The target is acyl carrier protein from Campylobacter, a small protein that carries growing acyl chains during fatty acid synthesis. Its binding site spans helices and loops that mix acidic and hydrophobic side chains.

Target sequence: MDLIQKFFDNIGRSDIDKNSKNLLSDGIIDSMDIVSLVAEIEKYYNKPLKSDFIKAEYFENFNTIQQMIMENIK

Starting antibody Fv: VH: EVQLVQSGAEVKKPGESLKISCKGSGYTFTDYYIGWVRQMPGKGLEWMGIISPRRSRTRYSPSFQGQVTISADKSITTAYLQWSSLKASDTAMYYCARIPLESLSLIFDLWGQGTLVTVSS VL: DIVMTQTPLSSPVTLGQPASISCRSSQSPEYPYLEKFRSWLQQRPGQPPRLLIYEVSNRFSGVPDRFSGSGAGTDFTLKISRVEAEDVGVYYCMQLSVGSITFGGGTKVEIK

A model of the two together, with the target as the first chain:
């Protein structure tokens, strides 16, 4: 199971999977889901995500979320 | 003109049901959440919940979960707030406001004029 | 639950003088990204609220540049550099958090 899937499961969004697209732009997730998701990511990596990299374009699918993590955690 | 127009003031008795409306016009209704905010007389603002009309997905504030129903009919670009049984403590001004779907921030960029609900015996 | 504490409750100001409104979130420092999700609303007497500032410091369209926002950590501030008669009203801070949106209790700005 993808790590991103674990994050969505932990915020109560098991309905979202790796094939889901246009998450934010189609209103599948909202800004409160994004806050919850960021909190799960920071908890897992024990490291704050930089606010400059928390952008709407990153929250459209699993690949873009993974990209956000790679660019921000490094 | 881009606007949110709410239904008129209501005077009700405790135990009655009520459904108030918020009609969006002049923009693509399904590109925005509609949020509901309560303001009790002489008090501040309280967030009640939001709905995505595109997905009919609703999120409630914990304080209002189970107390009200938020819904929308995108075919007539209208969101609703409803009570099955009003209480005197529901006396307040109720605002609708929109938030862009792609917003990461709290951008209530347009507000309705408000609906005054008075519940008294 | 997040508590948003605004100070002062009332700010009587001479026309043309500055006003400063502070907001403190009970949100833990361990969530620094929540700083981004902060806004200020203005509610003029008898009117619905309107957005002034989003993302801490960005003025919304049509908001005069005498309004500015700032802050970090649990504290953030709205400043009006020179208060005008049209600035009378109640100002609310707003914080997006996990599963909720919370407003401050409000600050009344009035002309003395």

All structures and binding effects described here are computed, not measured. Numbering is sequential along each chain rather than by an antibody scheme. Binder residues are marked heavy or light, and unmarked residues belong to the target.

## Design 1: heavy Tyr33Glu

Heavy Tyr33, in CDR-H1, hydrogen bonds to the backbone of target Ile29 and rests against Asp30. With glutamate here, the predicted result is a gain over the starting design, and this becomes the working design.

The glutamate hydrogen bonds to both the backbone and side chain of Ser31. This pairing probably outweighs the like charge of nearby Asp30 and the loss of a salt bridge between heavy Arg54 and Asp26.

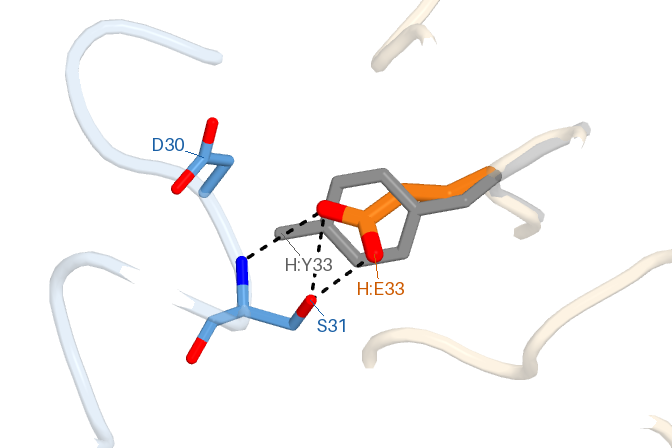
Heavy Tyr33Glu beside target Asp30 and Ser31, with the old side chain gray, the new one orange and target residues blue. Here and below, any dashes link polar atoms that lie close in one sampled model; a bond that most other predictions lack is treated as absent in the text.

## Design 2: light Gly99Asn

Light Gly99, in CDR-L3, only grazes target Met32. Asparagine is predicted to be a wash and is not kept.

It too skims Met32, so the added amide appears to find no useful partner.

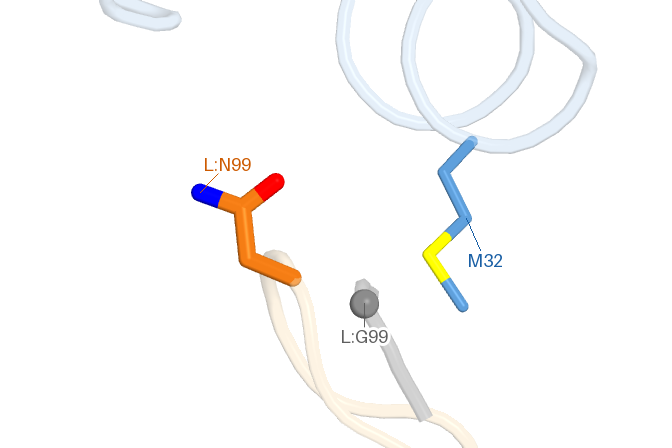
Light Gly99Asn beside target Met32.

## Design 3: heavy Ser52His/Arg54Asn

In CDR-H2, heavy Ser52 brushes target Asp30, while heavy Arg54 hydrogen bonds to the Leu24 backbone and touches Gly27. The variant is modelled to bind about as tightly as the working design, which stays.

Histidine takes over the Leu24 and Gly27 contacts, and asparagine bonds to the Ser25 backbone and meets Asp26. The pair may simply trade contacts of similar worth.

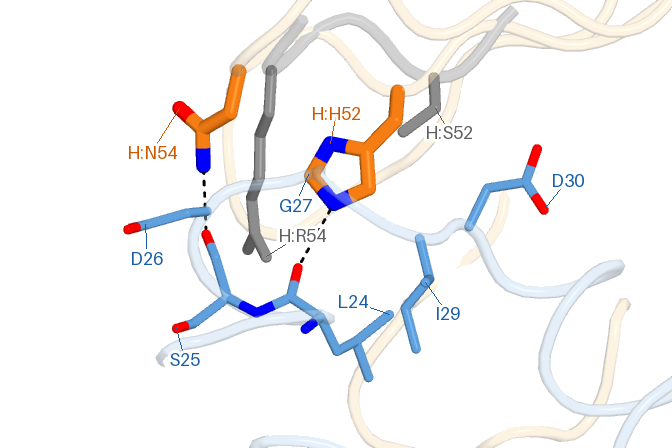
Heavy Ser52His/Arg54Asn near target Leu24, Ser25, Asp26 and Gly27.

## Design 4: heavy Arg57Leu/light Lys36Gln

Heavy Arg57, in CDR-H2, forms salt bridges with target Asp30 and Asp33 but lies near Arg13. Light Lys36, in CDR-L1, grazes Ser51. The change seems to do nothing for predicted binding and is dropped.

Leucine lies against Ile29 and Asp30, while glutamine makes no lasting contact. New packing and relief from Arg13 repulsion may offset the lost salt bridges.

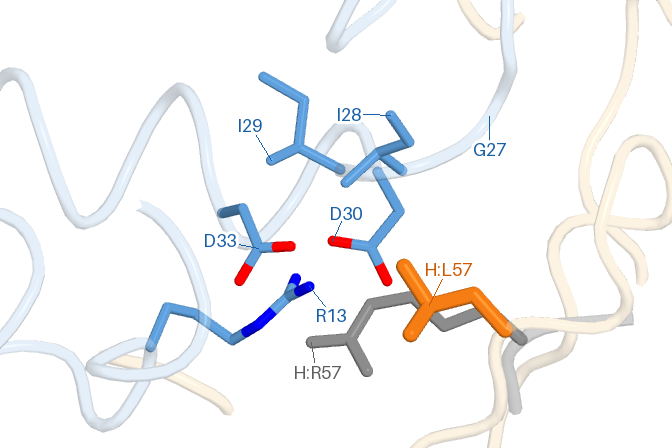
Heavy Arg57Leu among target Arg13, Ile29, Asp30 and Asp33.

## Design 5: heavy Arg55Asn

Heavy Arg55, in CDR-H2, hydrogen bonds to the target Asp26 backbone and lies along Asp26, Gly27 and Ile28. Once asparagine is introduced, computed binding is neither tighter nor weaker, so arginine stays.

Asparagine bonds to the Gly27 backbone instead, suggesting that a short, neutral donor can serve here too.

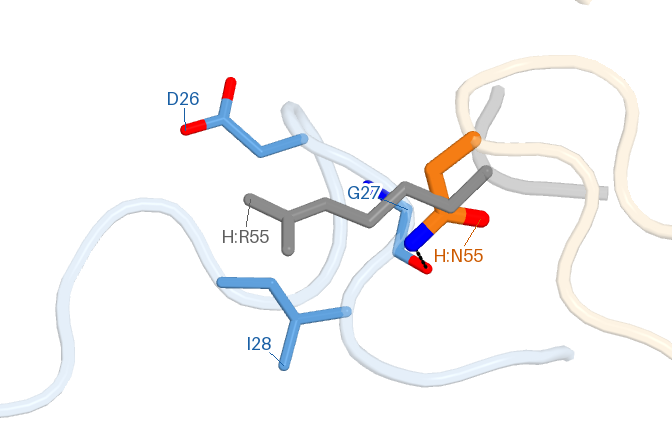
Heavy Arg55Asn beside target Asp26, Gly27 and Ile28.

## Design 6: heavy Ser52Asn/Arg54Ile

Heavy Ser52 still brushes target Asp30, and heavy Arg54 engages the Leu24 backbone and Gly27. The predicted result for this pair is a gain over the working design, and both substitutions are carried forward.

Asparagine sits loosely by Gly27, Ile29 and Asp30, while isoleucine packs against Asp26 and Gly27. A compact side chain may cost less to hold in place than a flexible arginine, but neither substitution is tested alone.

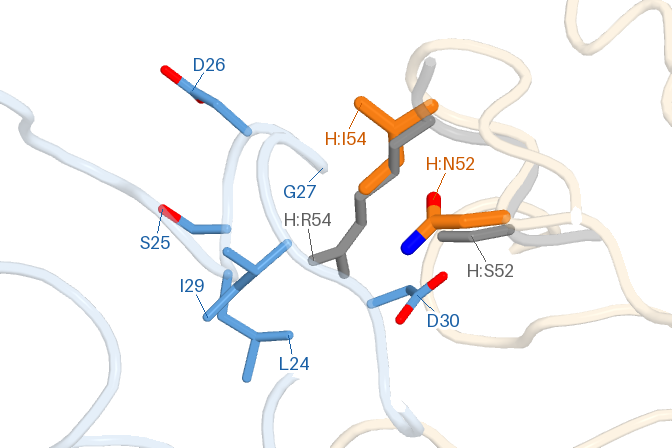
Heavy Ser52Asn/Arg54Ile near target Asp26, Gly27, Ile29 and Asp30.

## Design 7: heavy Arg57Lys/light Tyr33Trp

Heavy Arg57 pairs with target Asp30 and Asp33, and light Tyr33, in CDR-L1, lies against Val35, Val38 and Glu42. The prediction is a probable impairment, and the pair is dropped.

Lysine keeps both salt bridges. Tryptophan leaves Val35 and reaches Ser51 and Ile54, so the repositioned ring may be the cost, although a lysine effect cannot be excluded.

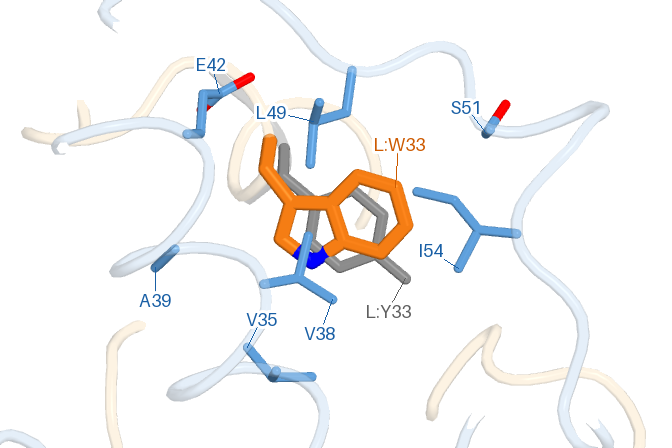
Light Tyr33Trp among target Val35, Val38, Glu42, Ser51 and Ile54.

## Design 8: heavy Arg59Tyr/Leu106Phe

Heavy Arg59, in CDR-H2, forms salt bridges with target Asp30 and Asp33 and touches Met32. Heavy Leu106, in CDR-H3, contacts Ser31 and Met32. The resulting binder is expected to be about as tight as the working design, which is retained.

Tyrosine keeps only Met32, and phenylalanine meets Ser31 and Val35. Aromatic packing, with small shifts elsewhere, may compensate for the missing salt bridges.

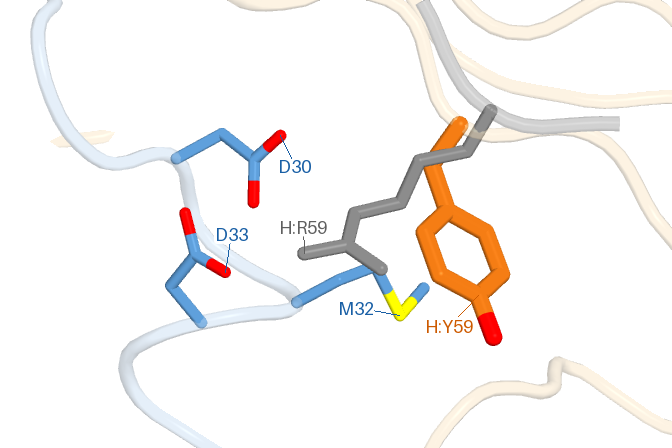
Heavy Arg59Tyr beside target Asp30, Met32 and Asp33.

## Design 9: heavy Ile50Val/Arg57Lys

Heavy Ile50, in CDR-H2, rests on target Met32, and heavy Arg57 pairs with Asp30 and Asp33. The change seems to hurt predicted binding and is not kept.

Lysine again preserves the salt bridges, but the shorter valine loses Met32, as does heavy Leu106. Looser packing around the methionine is a plausible cause, though lysine is common to this loss and that of design 7.

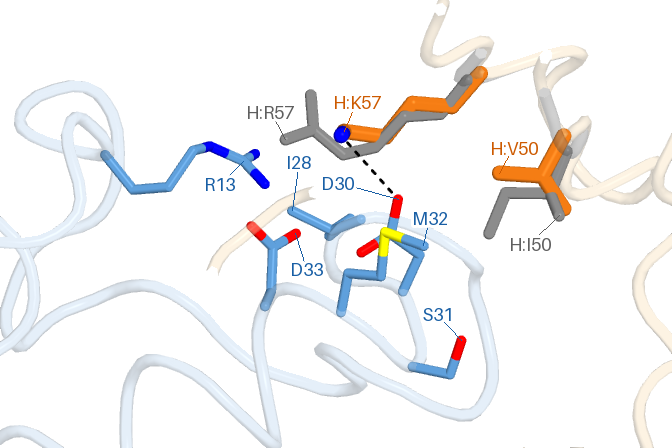
Heavy Ile50Val/Arg57Lys near target Arg13, Asp30, Met32 and Asp33.

## Design 10: heavy Leu104Pro/light Leu96Val

Heavy Leu104, in CDR-H3, contacts target Ile34, Ile54, Lys55, Ala56 and Phe59. Light Leu96, in CDR-L3, touches Val35. Once both substitutions are introduced, the Fv is predicted to bind more tightly and becomes the working design.

Proline retains Ile34, Ile54 and Lys55, and valine retains Val35. Heavy Glu102 gains a backbone-to-backbone hydrogen bond with Ala56, and light Glu30 packs against Lys43. Proline may hold the loop in a shape that suits the new bond, but its share cannot be separated from valine's.

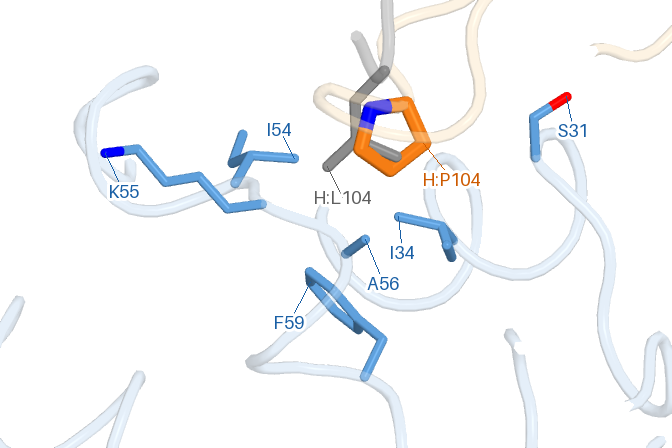
Heavy Leu104Pro among target Ile34, Ile54, Lys55, Ala56 and Phe59.

## Design 11: heavy Leu106Ile

Heavy Leu106 now touches target Ser31, Met32 and Val35. The computed result for isoleucine is parity with the working design, so leucine stays.

The contacts are unchanged, suggesting that either branching pattern fits.

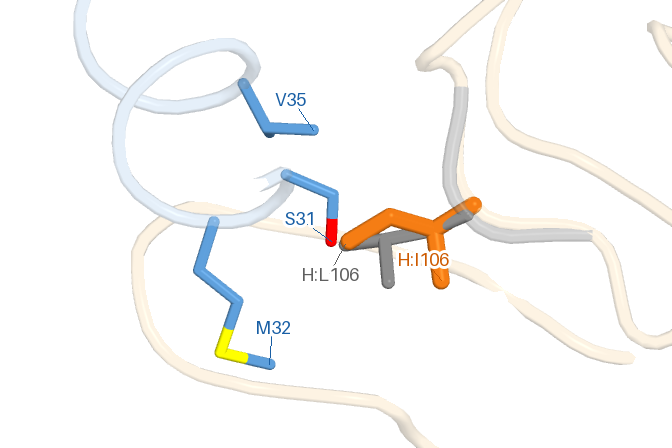
Heavy Leu106Ile beside target Ser31, Met32 and Val35.

## Design 12: heavy Asn52Tyr

Heavy Asn52 makes only glancing contact with target Gly27, Ile29 and Asp30. Tyrosine is modelled as a probable wash and is not adopted.

It hydrogen bonds to the Leu24 backbone and lies against Leu24, Gly27 and Asp30. The contacts do not explain the lack of benefit.

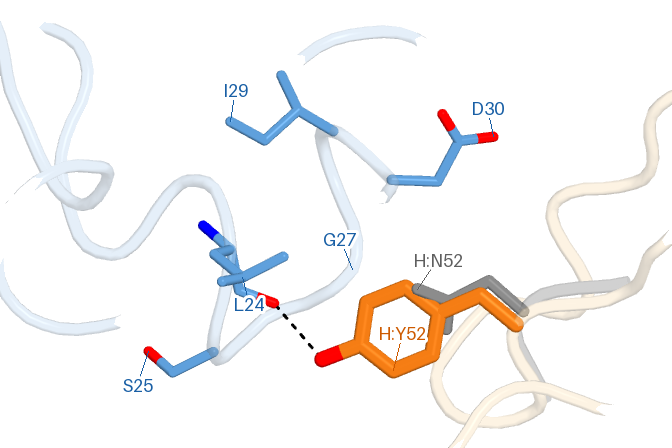
Heavy Asn52Tyr near target Leu24, Gly27 and Asp30.

## Design 13: heavy Ser103Asn/light Phe37Leu

Heavy Ser103, in CDR-H3, grazes target Ile54, while light Phe37, in CDR-L1, covers Val35, Val38 and Ile54. The resulting binder is predicted to be far looser than the working design and is set aside.

Asparagine has no stable contact, and leucine reaches only Val35. The Ala56 backbone bond also disappears, as does the contact of heavy Pro104 with Ile54. Reduced hydrophobic coverage, a disturbed CDR-H3 or both could be responsible.

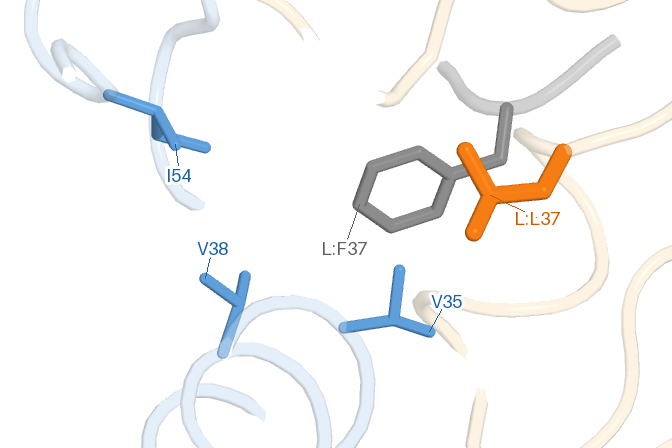
Light Phe37Leu beside target Val35, Val38 and Ile54.

## Design 14: heavy Leu101Asp/light Tyr31Ile

Heavy Leu101, in CDR-H3, skims target Leu24, Ser31 and Ala56. Light Tyr31, in CDR-L1, rests on Ala39 and hydrogen bonds to Glu40. The change seems to hurt greatly in the prediction and is dropped.

Isoleucine touches Ala39 and Glu42 but cannot bond to Glu40, and the Ala56 backbone bond is lost again. Aspartate brings a charge near nonpolar Leu24 and Ala56, which may add a desolvation cost. Either substitution could dominate.

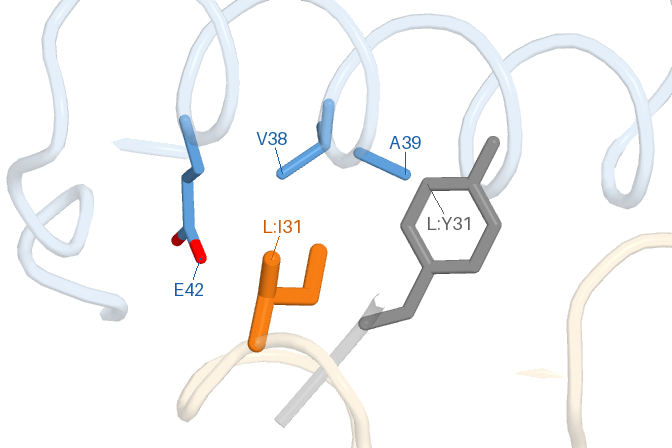
Light Tyr31Ile beside target Val38, Ala39 and Glu42.

## Design 15: light Phe37Trp

Light Phe37 spans target Val35, Val38 and Ile54. With tryptophan introduced, modelled binding becomes neither tighter nor weaker, and phenylalanine stays.

Tryptophan covers the same residues, suggesting that either aromatic ring suits this patch.

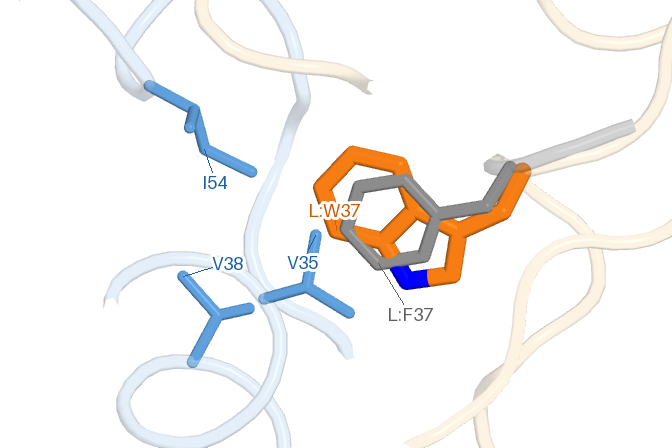
Light Phe37Trp beside target Val35, Val38 and Ile54.

## Design 16: heavy Pro104Trp

Heavy Pro104 sits against target Ile34, Ile54 and Lys55. The predicted result for tryptophan is parity with the working design, so proline is retained.

Tryptophan contacts Ser51, Ile54 and Lys55 and hydrogen bonds to the Ile54 backbone. That bond may make up for the Ala56 backbone bond, which is lost.

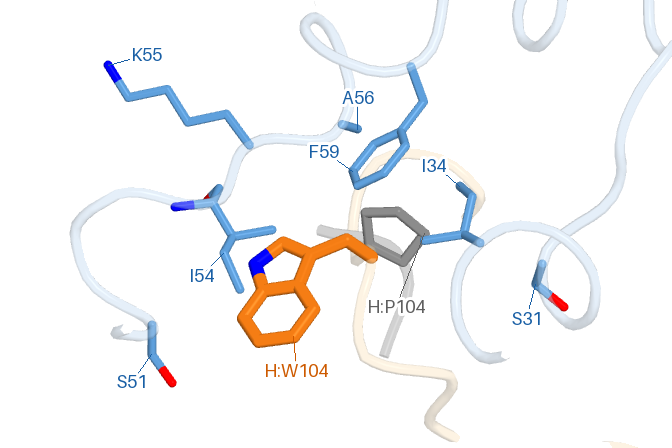
Heavy Pro104Trp among target Ile34, Ser51, Ile54, Lys55 and Ala56.

## The final design

Design 10 is the best overall and is predicted to bind far better than the start. It carries heavy Tyr33Glu/Ser52Asn/Arg54Ile/Leu104Pro and light Leu96Val.

Final sequence: VH: EVQLVQSGAEVKKPGESLKISCKGSGYTFTDYEIGWVRQMPGKGLEWMGIINPIRSRTRYSPSFQGQVTISADKSITTAYLQWSSLKASDTAMYYCARIPLESPSLIFDLWGQGTLVTVSS VL: DIVMTQTPLSSPVTLGQPASISCRSSQSPEYPYLEKFRSWLQQRPGQPPRLLIYEVSNRFSGVPDRFSGSGAGTDFTLKISRVEAEDVGVYYCMQVSVGSITFGGGTKVEIK

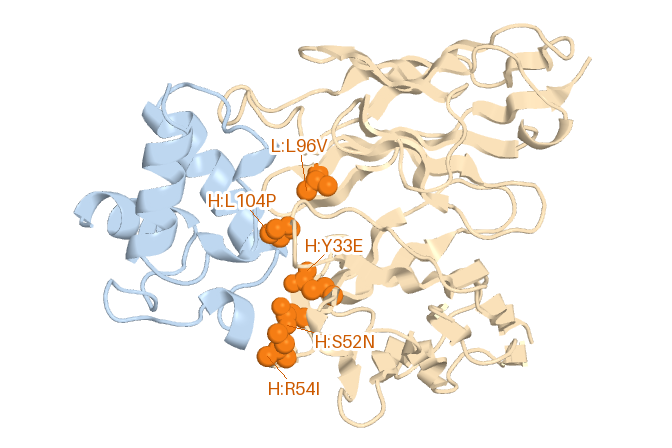
The final complex, with the target pale blue, the binder pale orange and side chains that differ from the start as orange spheres.

## What the target wants

The predictions favor glutamate at heavy 33, hydrogen bonded to target Ser31, the only gain traced to a single substitution. They also favor two pairs: asparagine at heavy 52 with isoleucine at heavy 54, and proline at heavy 104 with valine at light 96. Tyrosine at heavy 52 or tryptophan at heavy 104 does about as well.

The favored interface surrounds Met32 with hydrophobic side chains at heavy 47, 50 and 106 and light 101. It places an aromatic ring at light 37 over Val35, Val38 and Ile54, a tyrosine at light 31 by Glu40, and a CDR-H3 hydrogen bond on the target backbone at Ala56 or Ile54. Arginines at heavy 57 and 59 complement Asp30 and Asp33, though each appears replaceable.

The combinations to avoid most are heavy Ser103Asn/light Phe37Leu and heavy Leu101Asp/light Tyr31Ile, each of which removes an aromatic contact and loses the Ala56 bond. The predictions also disfavor heavy Arg57Lys combined with either heavy Ile50Val or light Tyr33Trp.